Target, a DUF2187 domain-containing protein from Lacticaseibacillus: MAKITVQPGDVLTAKVHEDMKKQFKGKVMKNYEHAAMLEITEFDAATDGPNIPELNGRIVVSLKNVRAVNGKRVAKGDEVVPVPTEEPETPMRKRA

Starting binder: SKEISIKELIKFFEDFRNKYKNKKPDKKDKLARRLALKAMATRMDLIEIMPEEVANKFVMIVLDLKEKGQYKAIDKLVKMVKEKLLKANQ

Co-folded model of the target and the binder:
Amino acid sequence: MAKITVQPGDVLTAKVHEDMKKQFKGKVMKNYEHAAMLEITEFDAATDGPNIPELNGRIVVSLKNVRAVNGKRVAKGDEVVPVPTEEPETPMRKRA
Amino acid sequence: SKEISIKELIKFFEDFRNKYKNKKPDKKDKLARRLALKAMATRMDLIEIMPEEVANKFVMIVLDLKEKGQYKAIDKLVKMVKEKLLKANQ
């Protein structure tokens, strides 16, 4: 059994039947303790295309519903967890 | 201005979850499901103005209600939270 970390920028494959009929992919925008907000990047257009405008292209998924992280499959019994966010704040600035 | 403490919001979320956890799911109600999808889309704005502790609890409860098929409850919860947060910002 393994802990698989996720962080902003990772691409998750998820299966969330209530919101989307098929499996889809999204890029992590923000982590929560047990969930991630995703920007939807790949989906089954025929079945789920109409849902994308309703969701404004974004979805919050439970980490229990993640099937892959950056193409690496999550095995049964593995735990998907957010990367800890206890880092000192560093101002973002443009580099010349 | 009216203040809402973090403890009061978290208690409100927990009381709300408990009220609906044993209720019959809305699983054949297409209108309720559509309302829940719209409510989930608009909650991104609410999450951004919440303290992180509150946002974590809110997200967890909405996902739990969704898993249990409590779609009307999600729509109601989002509306109530929106009202509470907008009044707190006045």

All structures and binding outcomes here were predicted by computation, not measured.

## Round 1

The binder's arginine 33 went to lysine and methionine 44 to leucine. Arg33 had hydrogen-bonded to the target's Glu18 backbone, while Met44 covered the target's Met37, Arg58, Ile59 and Val60. The pair presumably left predicted binding on par with the start, which remained the template. Lysine kept the bond, and leucine reached only Met37 and Arg58, apparently enough.

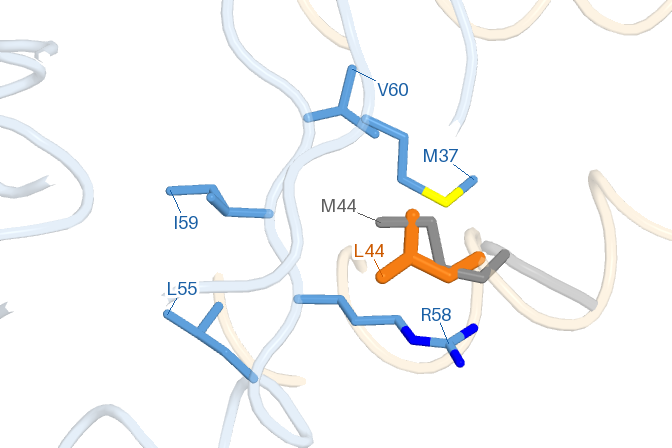
Methionine 44 to leucine near the target's Met37, Arg58, Ile59 and Val60, with the old side chain gray, the new orange and the target blue. These views use one predicted model apiece and draw its polar contacts as dashes; only those that persist from model to model count as bonds in the text.

## Round 2

Glutamate 52, with no lasting contact, became arginine, and valine 59, against the target's Tyr32 and Val60, became isoleucine. I read this as a predicted gain, and it became the template. Arg52 bonded to the target's Asn31 backbone despite the like charge of nearby Lys30. Ile59 kept both partners, perhaps filling the space better. Either could have been responsible.

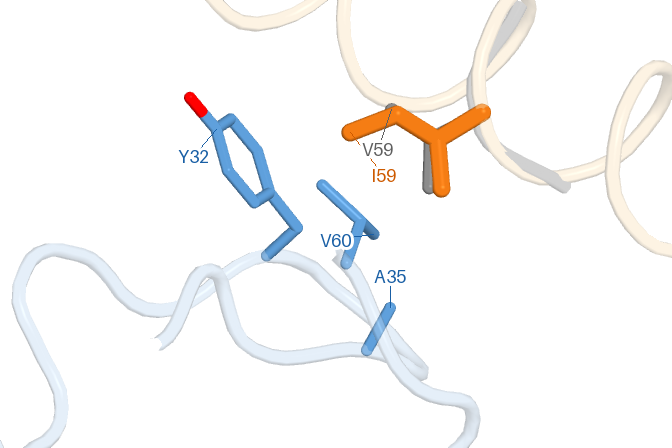
Valine 59 to isoleucine beside the target's Tyr32, Ala35 and Val60.

## Round 3

Leucine 37 went to alanine, glutamate 48 to glutamine and asparagine 56 to phenylalanine. On the target, they had respectively touched Asp19 and Leu55, paired with Arg58, and met Tyr32 and Glu33. With these in place, predicted binding fell steeply, so the template stood. No reliable pose emerged to explain why, though phenylalanine's side chain could not have replaced Asn56's hydrogen bond to the Glu33 backbone.

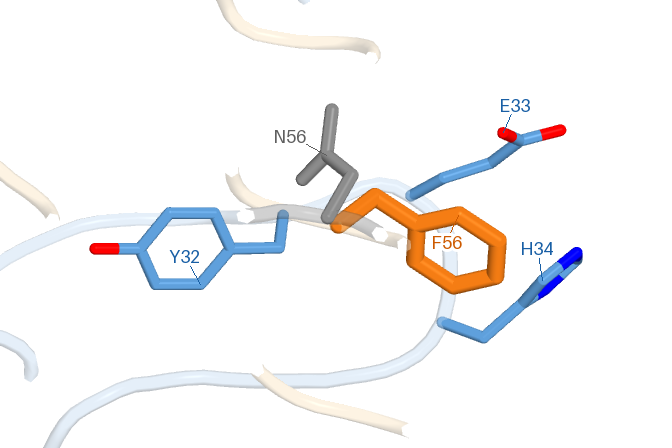
Asparagine 56 to phenylalanine near the target's Tyr32, Glu33 and His34.

## Round 4

Leucine 37, against the target's Asp19 and Leu55, became valine, and methionine 44, on the patch around the target's Met37, became isoleucine. These edits favored modelled binding and were carried forward. The pose shifted: Val37 met the target's Glu18, Ile44 kept all four partners, and the binder's Arg52 paired with the target's Glu87. The benefit may have come from that reseating.

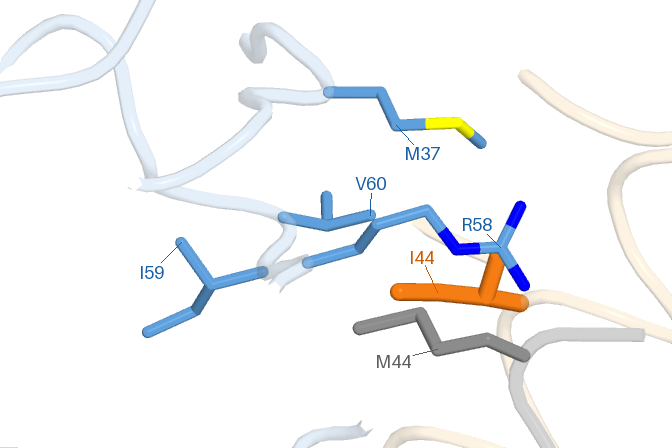
Methionine 44 to isoleucine among the target's Met37, Arg58, Ile59 and Val60.

## Round 5

Leucine 9 went to lysine, lysine 38 to arginine and methionine 40 to isoleucine. The first had touched the target's Met92, the second Glu54, and the third Leu55 and Ile59. Once these were in, expected affinity was lower, and the template stayed. Lys9 lost its partner, Arg38 only grazed Glu54, and Ile40 just brushed the target's Val60. Thinner hydrophobic packing was a plausible cause.

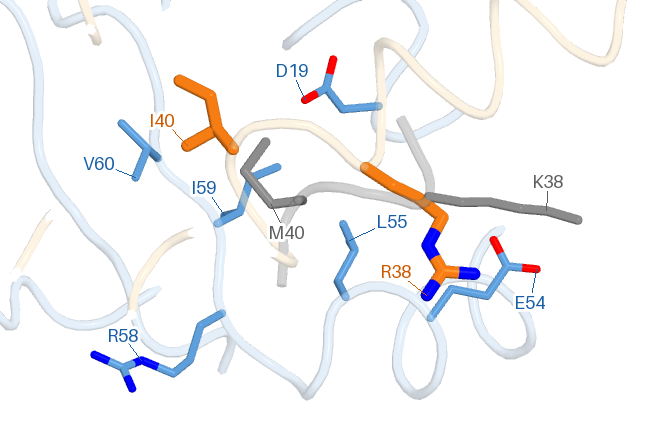
Methionine 40 to isoleucine and lysine 38 to arginine near the target's Glu54, Leu55, Ile59 and Val60.

## Round 6

Glutamate 3 became leucine, glutamate 48 aspartate and proline 51 isoleucine. Glu3 had paired with the target's Arg93, Glu48 lay against its Met37, and Pro51 against its Glu89 and Met92. The set seemed to hurt predicted binding and was dropped. Asp48 formed salt bridges to the target's Lys30 and Arg58, but Leu3 and Ile51 found no partners. Losing proline's contacts and loop rigidity may have outweighed the bridges.

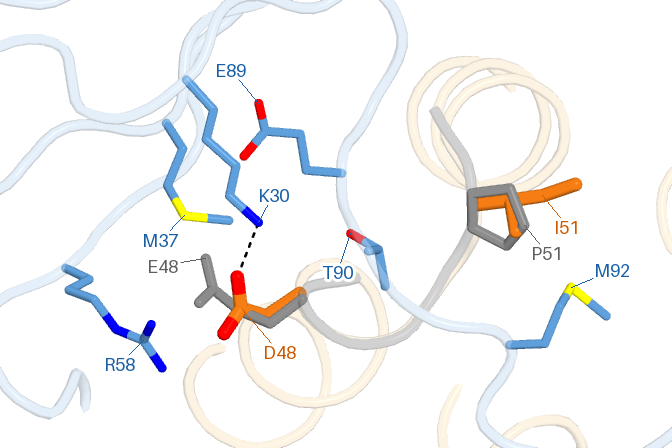
Glutamate 48 to aspartate and proline 51 to isoleucine near the target's Lys30, Met37, Arg58, Glu89 and Met92.

## Round 7

Isoleucine 44, on the target's Met37 patch, went to aspartate, and isoleucine 49, grazing the target's Thr90 and Pro91, to lysine. The modelled result was about level with the template, which was kept. Asp44 retained only Met37, and Lys49 skimmed Thr90. A salt bridge from the binder's Glu48 to the target's Lys30 may have compensated, but position 44 looked surprisingly tolerant.

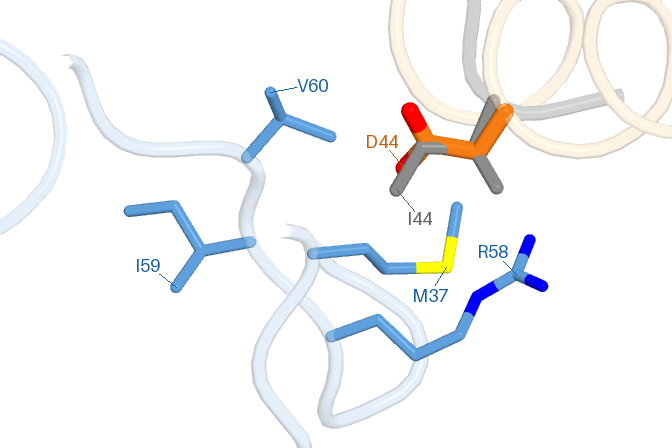
Isoleucine 44 to aspartate by the target's Met37, Arg58, Ile59 and Val60.

## Round 8

Glutamate 3, paired with the target's Arg93, became serine, and isoleucine 44, over the Met37 patch, became valine. I saw a non-event for predicted binding and no change of template. Ser3 lost the salt bridge, and Val44 touched only the target's Met37 and Arg58. Neither the bridge nor full coverage of the patch appeared essential.

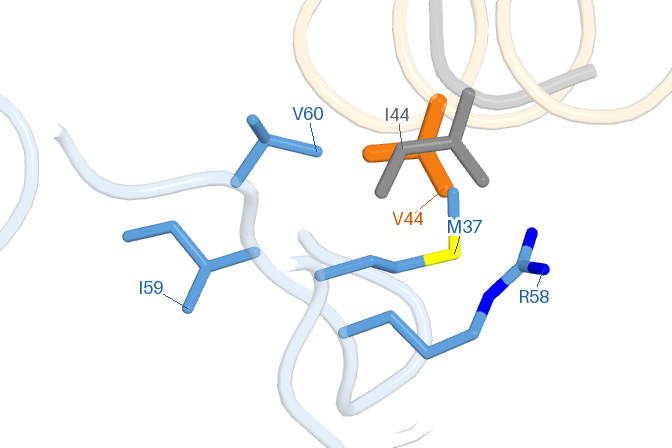
Isoleucine 44 to valine facing the target's Met37, Arg58, Ile59 and Val60.

## Round 9

Lysine 38, against the target's Glu54, went to glutamate, and isoleucine 47, against the target's Tyr32 and Met37, to valine. With both in place, computed binding fell, and neither was kept. Glu38 lost contact, plausibly repelled by Glu54. Val47 held both partners but offered them less hydrophobic surface.

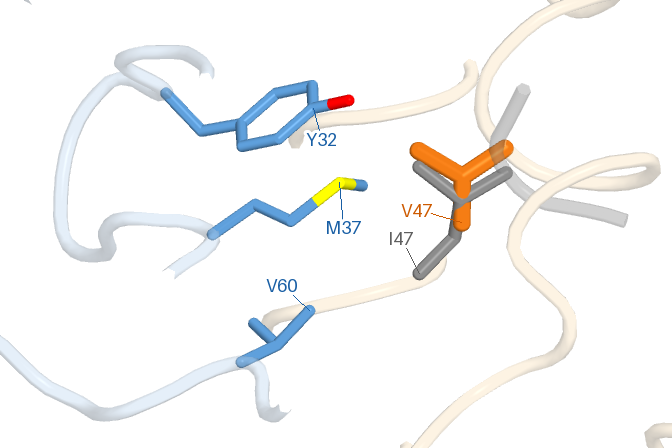
Isoleucine 47 to valine near the target's Tyr32, Met37 and Val60.

## Round 10

Lysine 7, without a lasting contact, became glutamate. Asparagine 56, touching the target's Tyr32 and bonded to its Glu33 backbone, became aspartate. The edits had a roughly neutral influence on predicted binding, leaving the template unchanged. Glu7 stayed free, and Asp56 preserved the bond despite Glu33's like charge, suggesting that a small polar side chain sufficed.

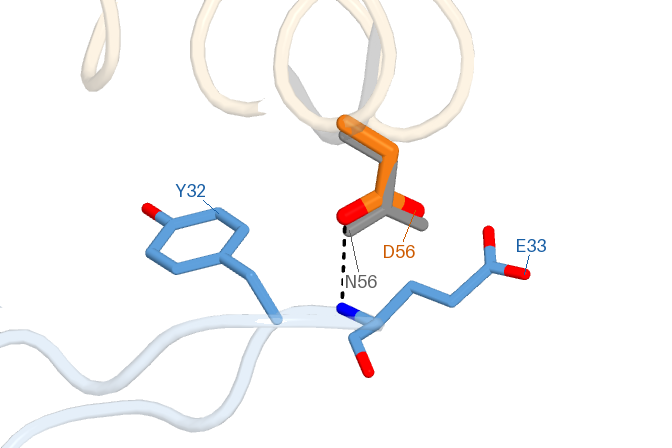
Asparagine 56 to aspartate beside the target's Tyr32 and Glu33.

## Round 11

Leucine 9, on the target's Met92, went to isoleucine, and alanine 55, on the target's Tyr32, to arginine. Expected affinity came out lower, so the template held. Ile9 lost contact. Arg55 still met Tyr32, but the pose moved, and the binder's Arg52 and Asn56 let go of the target's Asn31 and Tyr32, respectively. Arginine may have been too bulky there.

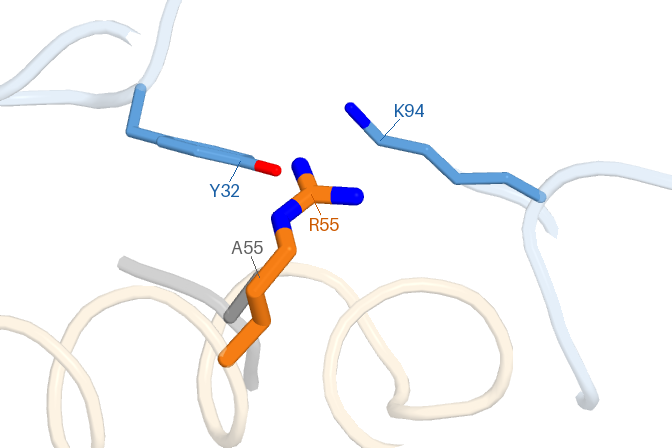
Alanine 55 to arginine near the target's Tyr32 and Lys94.

## Round 12

Glutamate 48, against the target's Met37, became lysine, and leucine 63, against the target's Ser62, became valine. The pair appeared to harm modelled binding and was set aside. Lys48 kept Met37 but brought positive charge close to the target's Arg58, while the shorter Val63 hardly reached Ser62. Repulsion and lost reach could both have contributed.

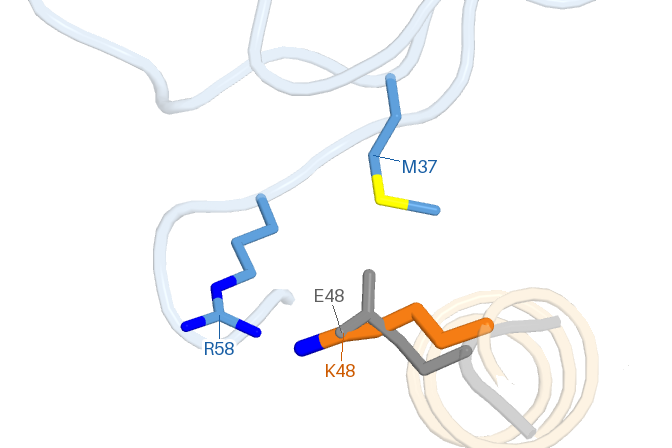
Glutamate 48 to lysine by the target's Met37 and Arg58.

## Round 13

Leucine 9 went to methionine, valine 37 to arginine and glutamate 48 to isoleucine. They had touched the target's Met92, Glu18 and Met37, respectively. The variant was predicted to be superior to the template and replaced it. Arg37 hydrogen-bonded to the target's Asn51 and paired with its Glu54, Ile48 offered Met37 a nonpolar neighbor, and Met9 had no steady partner. Arginine's reach into an acidic region was an attractive explanation, though not tested alone.

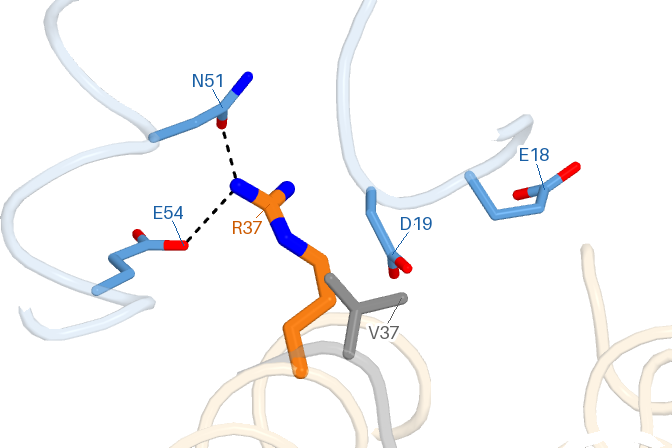
Valine 37 to arginine among the target's Glu18, Asp19, Asn51 and Glu54.

## Round 14

Alanine 36 became asparagine, arginine 43 leucine and alanine 73 valine. Only Arg43 had touched the target, lightly, at Val60. I counted this as a gain for computed binding, and all three entered the template. Asn36 hydrogen-bonded to the target's Asp19 and Glu18 backbone, while the binder's Arg37 settled against the target's Asn51 and Leu55. Leu43 and Val73 made no lasting contacts, making the new bonds the likeliest reason.

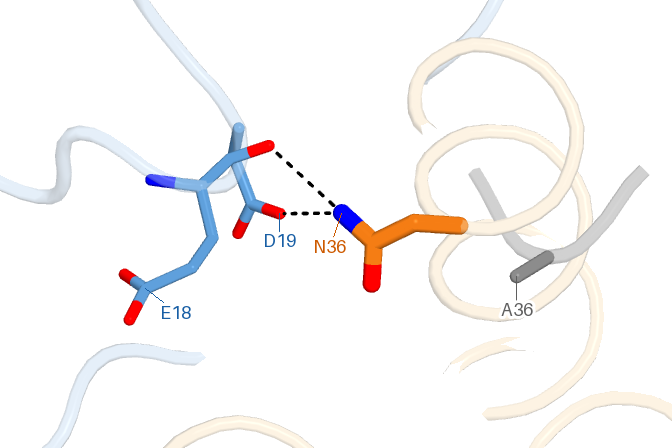
Alanine 36 to asparagine beside the target's Glu18 and Asp19.

## Round 15

Lysine 38 went to histidine, asparagine 56 to tyrosine and leucine 63 to asparagine. Lys38 had grazed the target's Glu54, Asn56 held its Tyr32 and Glu33, and Leu63 its Ser62. With these edits, predicted binding dropped, and the template stayed. His38 met Glu54, but Tyr56 traded the Glu33 backbone bond for one to the target's His34, and Asn63 lost contact. The binder's Asn36 also lost its bond to the target's Glu18, so the ring may have disturbed the wider fit.

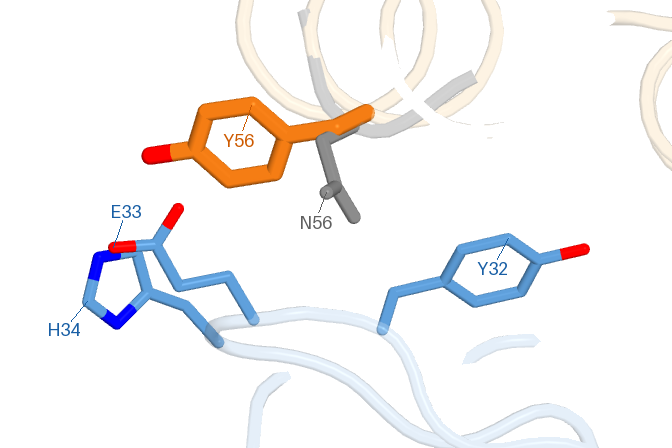
Asparagine 56 to tyrosine near the target's Tyr32, Glu33 and His34.

## Round 16

Methionine 9, by now against the target's Met92, became isoleucine. Isoleucine 49, without a partner, became leucine, and proline 51, on the target's Pro91 and Met92, became serine. The edits disfavored modelled binding and were not retained. None of the new residues held the target, so the binder had probably loosened its grip on that loop.

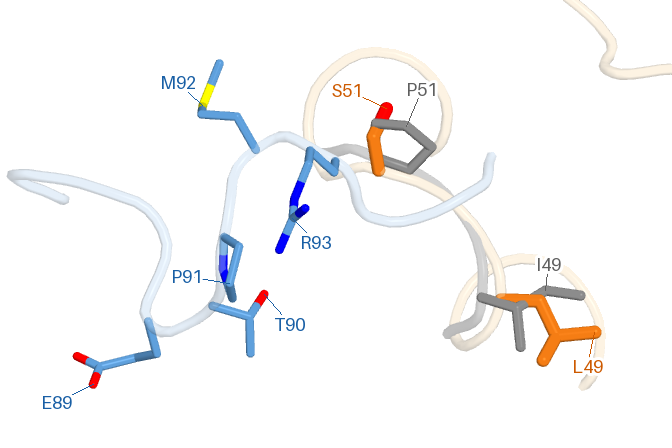
Proline 51 to serine and isoleucine 49 to leucine along the target's loop from Glu89 to Arg93.

## Round 17

Alanine 41 went to isoleucine, proline 51 to arginine and alanine 55 to serine. The first had rested on the target's Leu55, the second on Pro91 and Met92, and the third on Tyr32. Expected affinity was far lower, and the template remained. The complex could not be modelled reliably, so crowding at 41 and loss of the proline were only guesses at the cause.

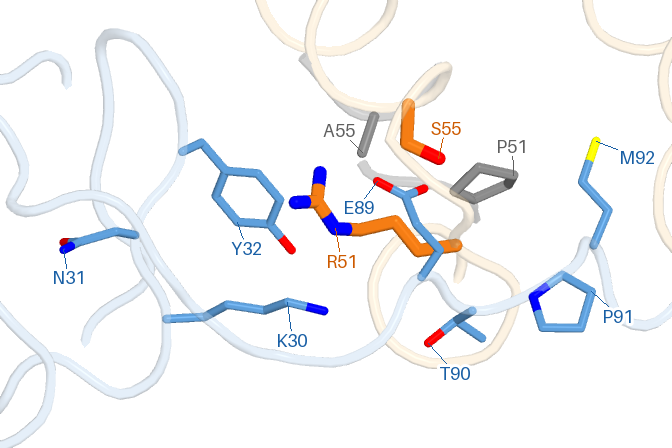
Proline 51 to arginine and alanine 55 to serine, overlaid on the earlier pose, near the target's Tyr32, Pro91 and Met92.

## What the target wants

The best design came from round 14 and carried the edits of rounds 2, 4, 13 and 14. It was predicted to bind far better than the start, with a confidently modelled interface.

Final binder: SKEISIKEMIKFFEDFRNKYKNKKPDKKDKLARRLNRKAMATLIDLIIIMPREVANKFIMIVLDLKEKGQYKVIDKLVKMVKEKLLKANQ

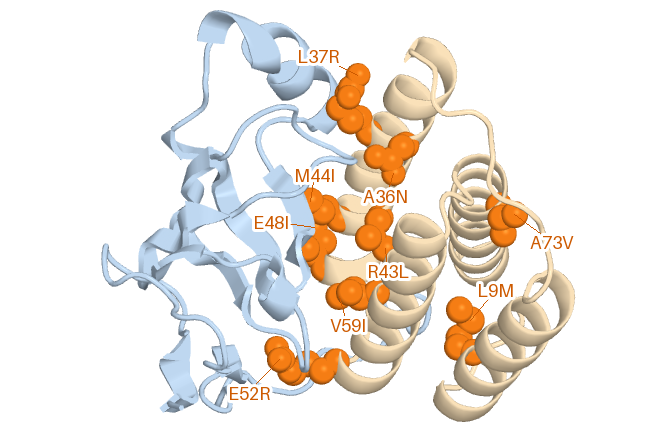
The final complex, with the target pale blue, the binder pale orange and side chains differing from the start as orange spheres.

Edits always came in groups, so preferences at single positions are inferences. The predictions favored a nonpolar center on the binder's second and third helices, with isoleucines at 44, 47, 48 and 59 covering the target's Tyr32, Met37 and Val60. Of these, position 44 was notably forgiving.

Around that center, they favored hydrogen-bond donors and positive charge facing the target's acidic residues: binder Asn36 and Lys66 at Glu18 and Asp19, and binder Arg34 and Arg37 at Glu54. The target's backbone offered further anchors, at Asn31 for the binder's Arg52 and at Glu33 for a small polar residue at 56. The binder's Asp45 and Glu67 answered the target's Arg58 and Lys64.

The predictions also favored keeping proline at binder position 51, alanine at 41 and 55, and leucine at 63. Substitutions to avoid, each seen only in variants predicted to bind worse, were aromatic rings at 56, glutamate at 38, lysine at 48 and any replacement of the proline.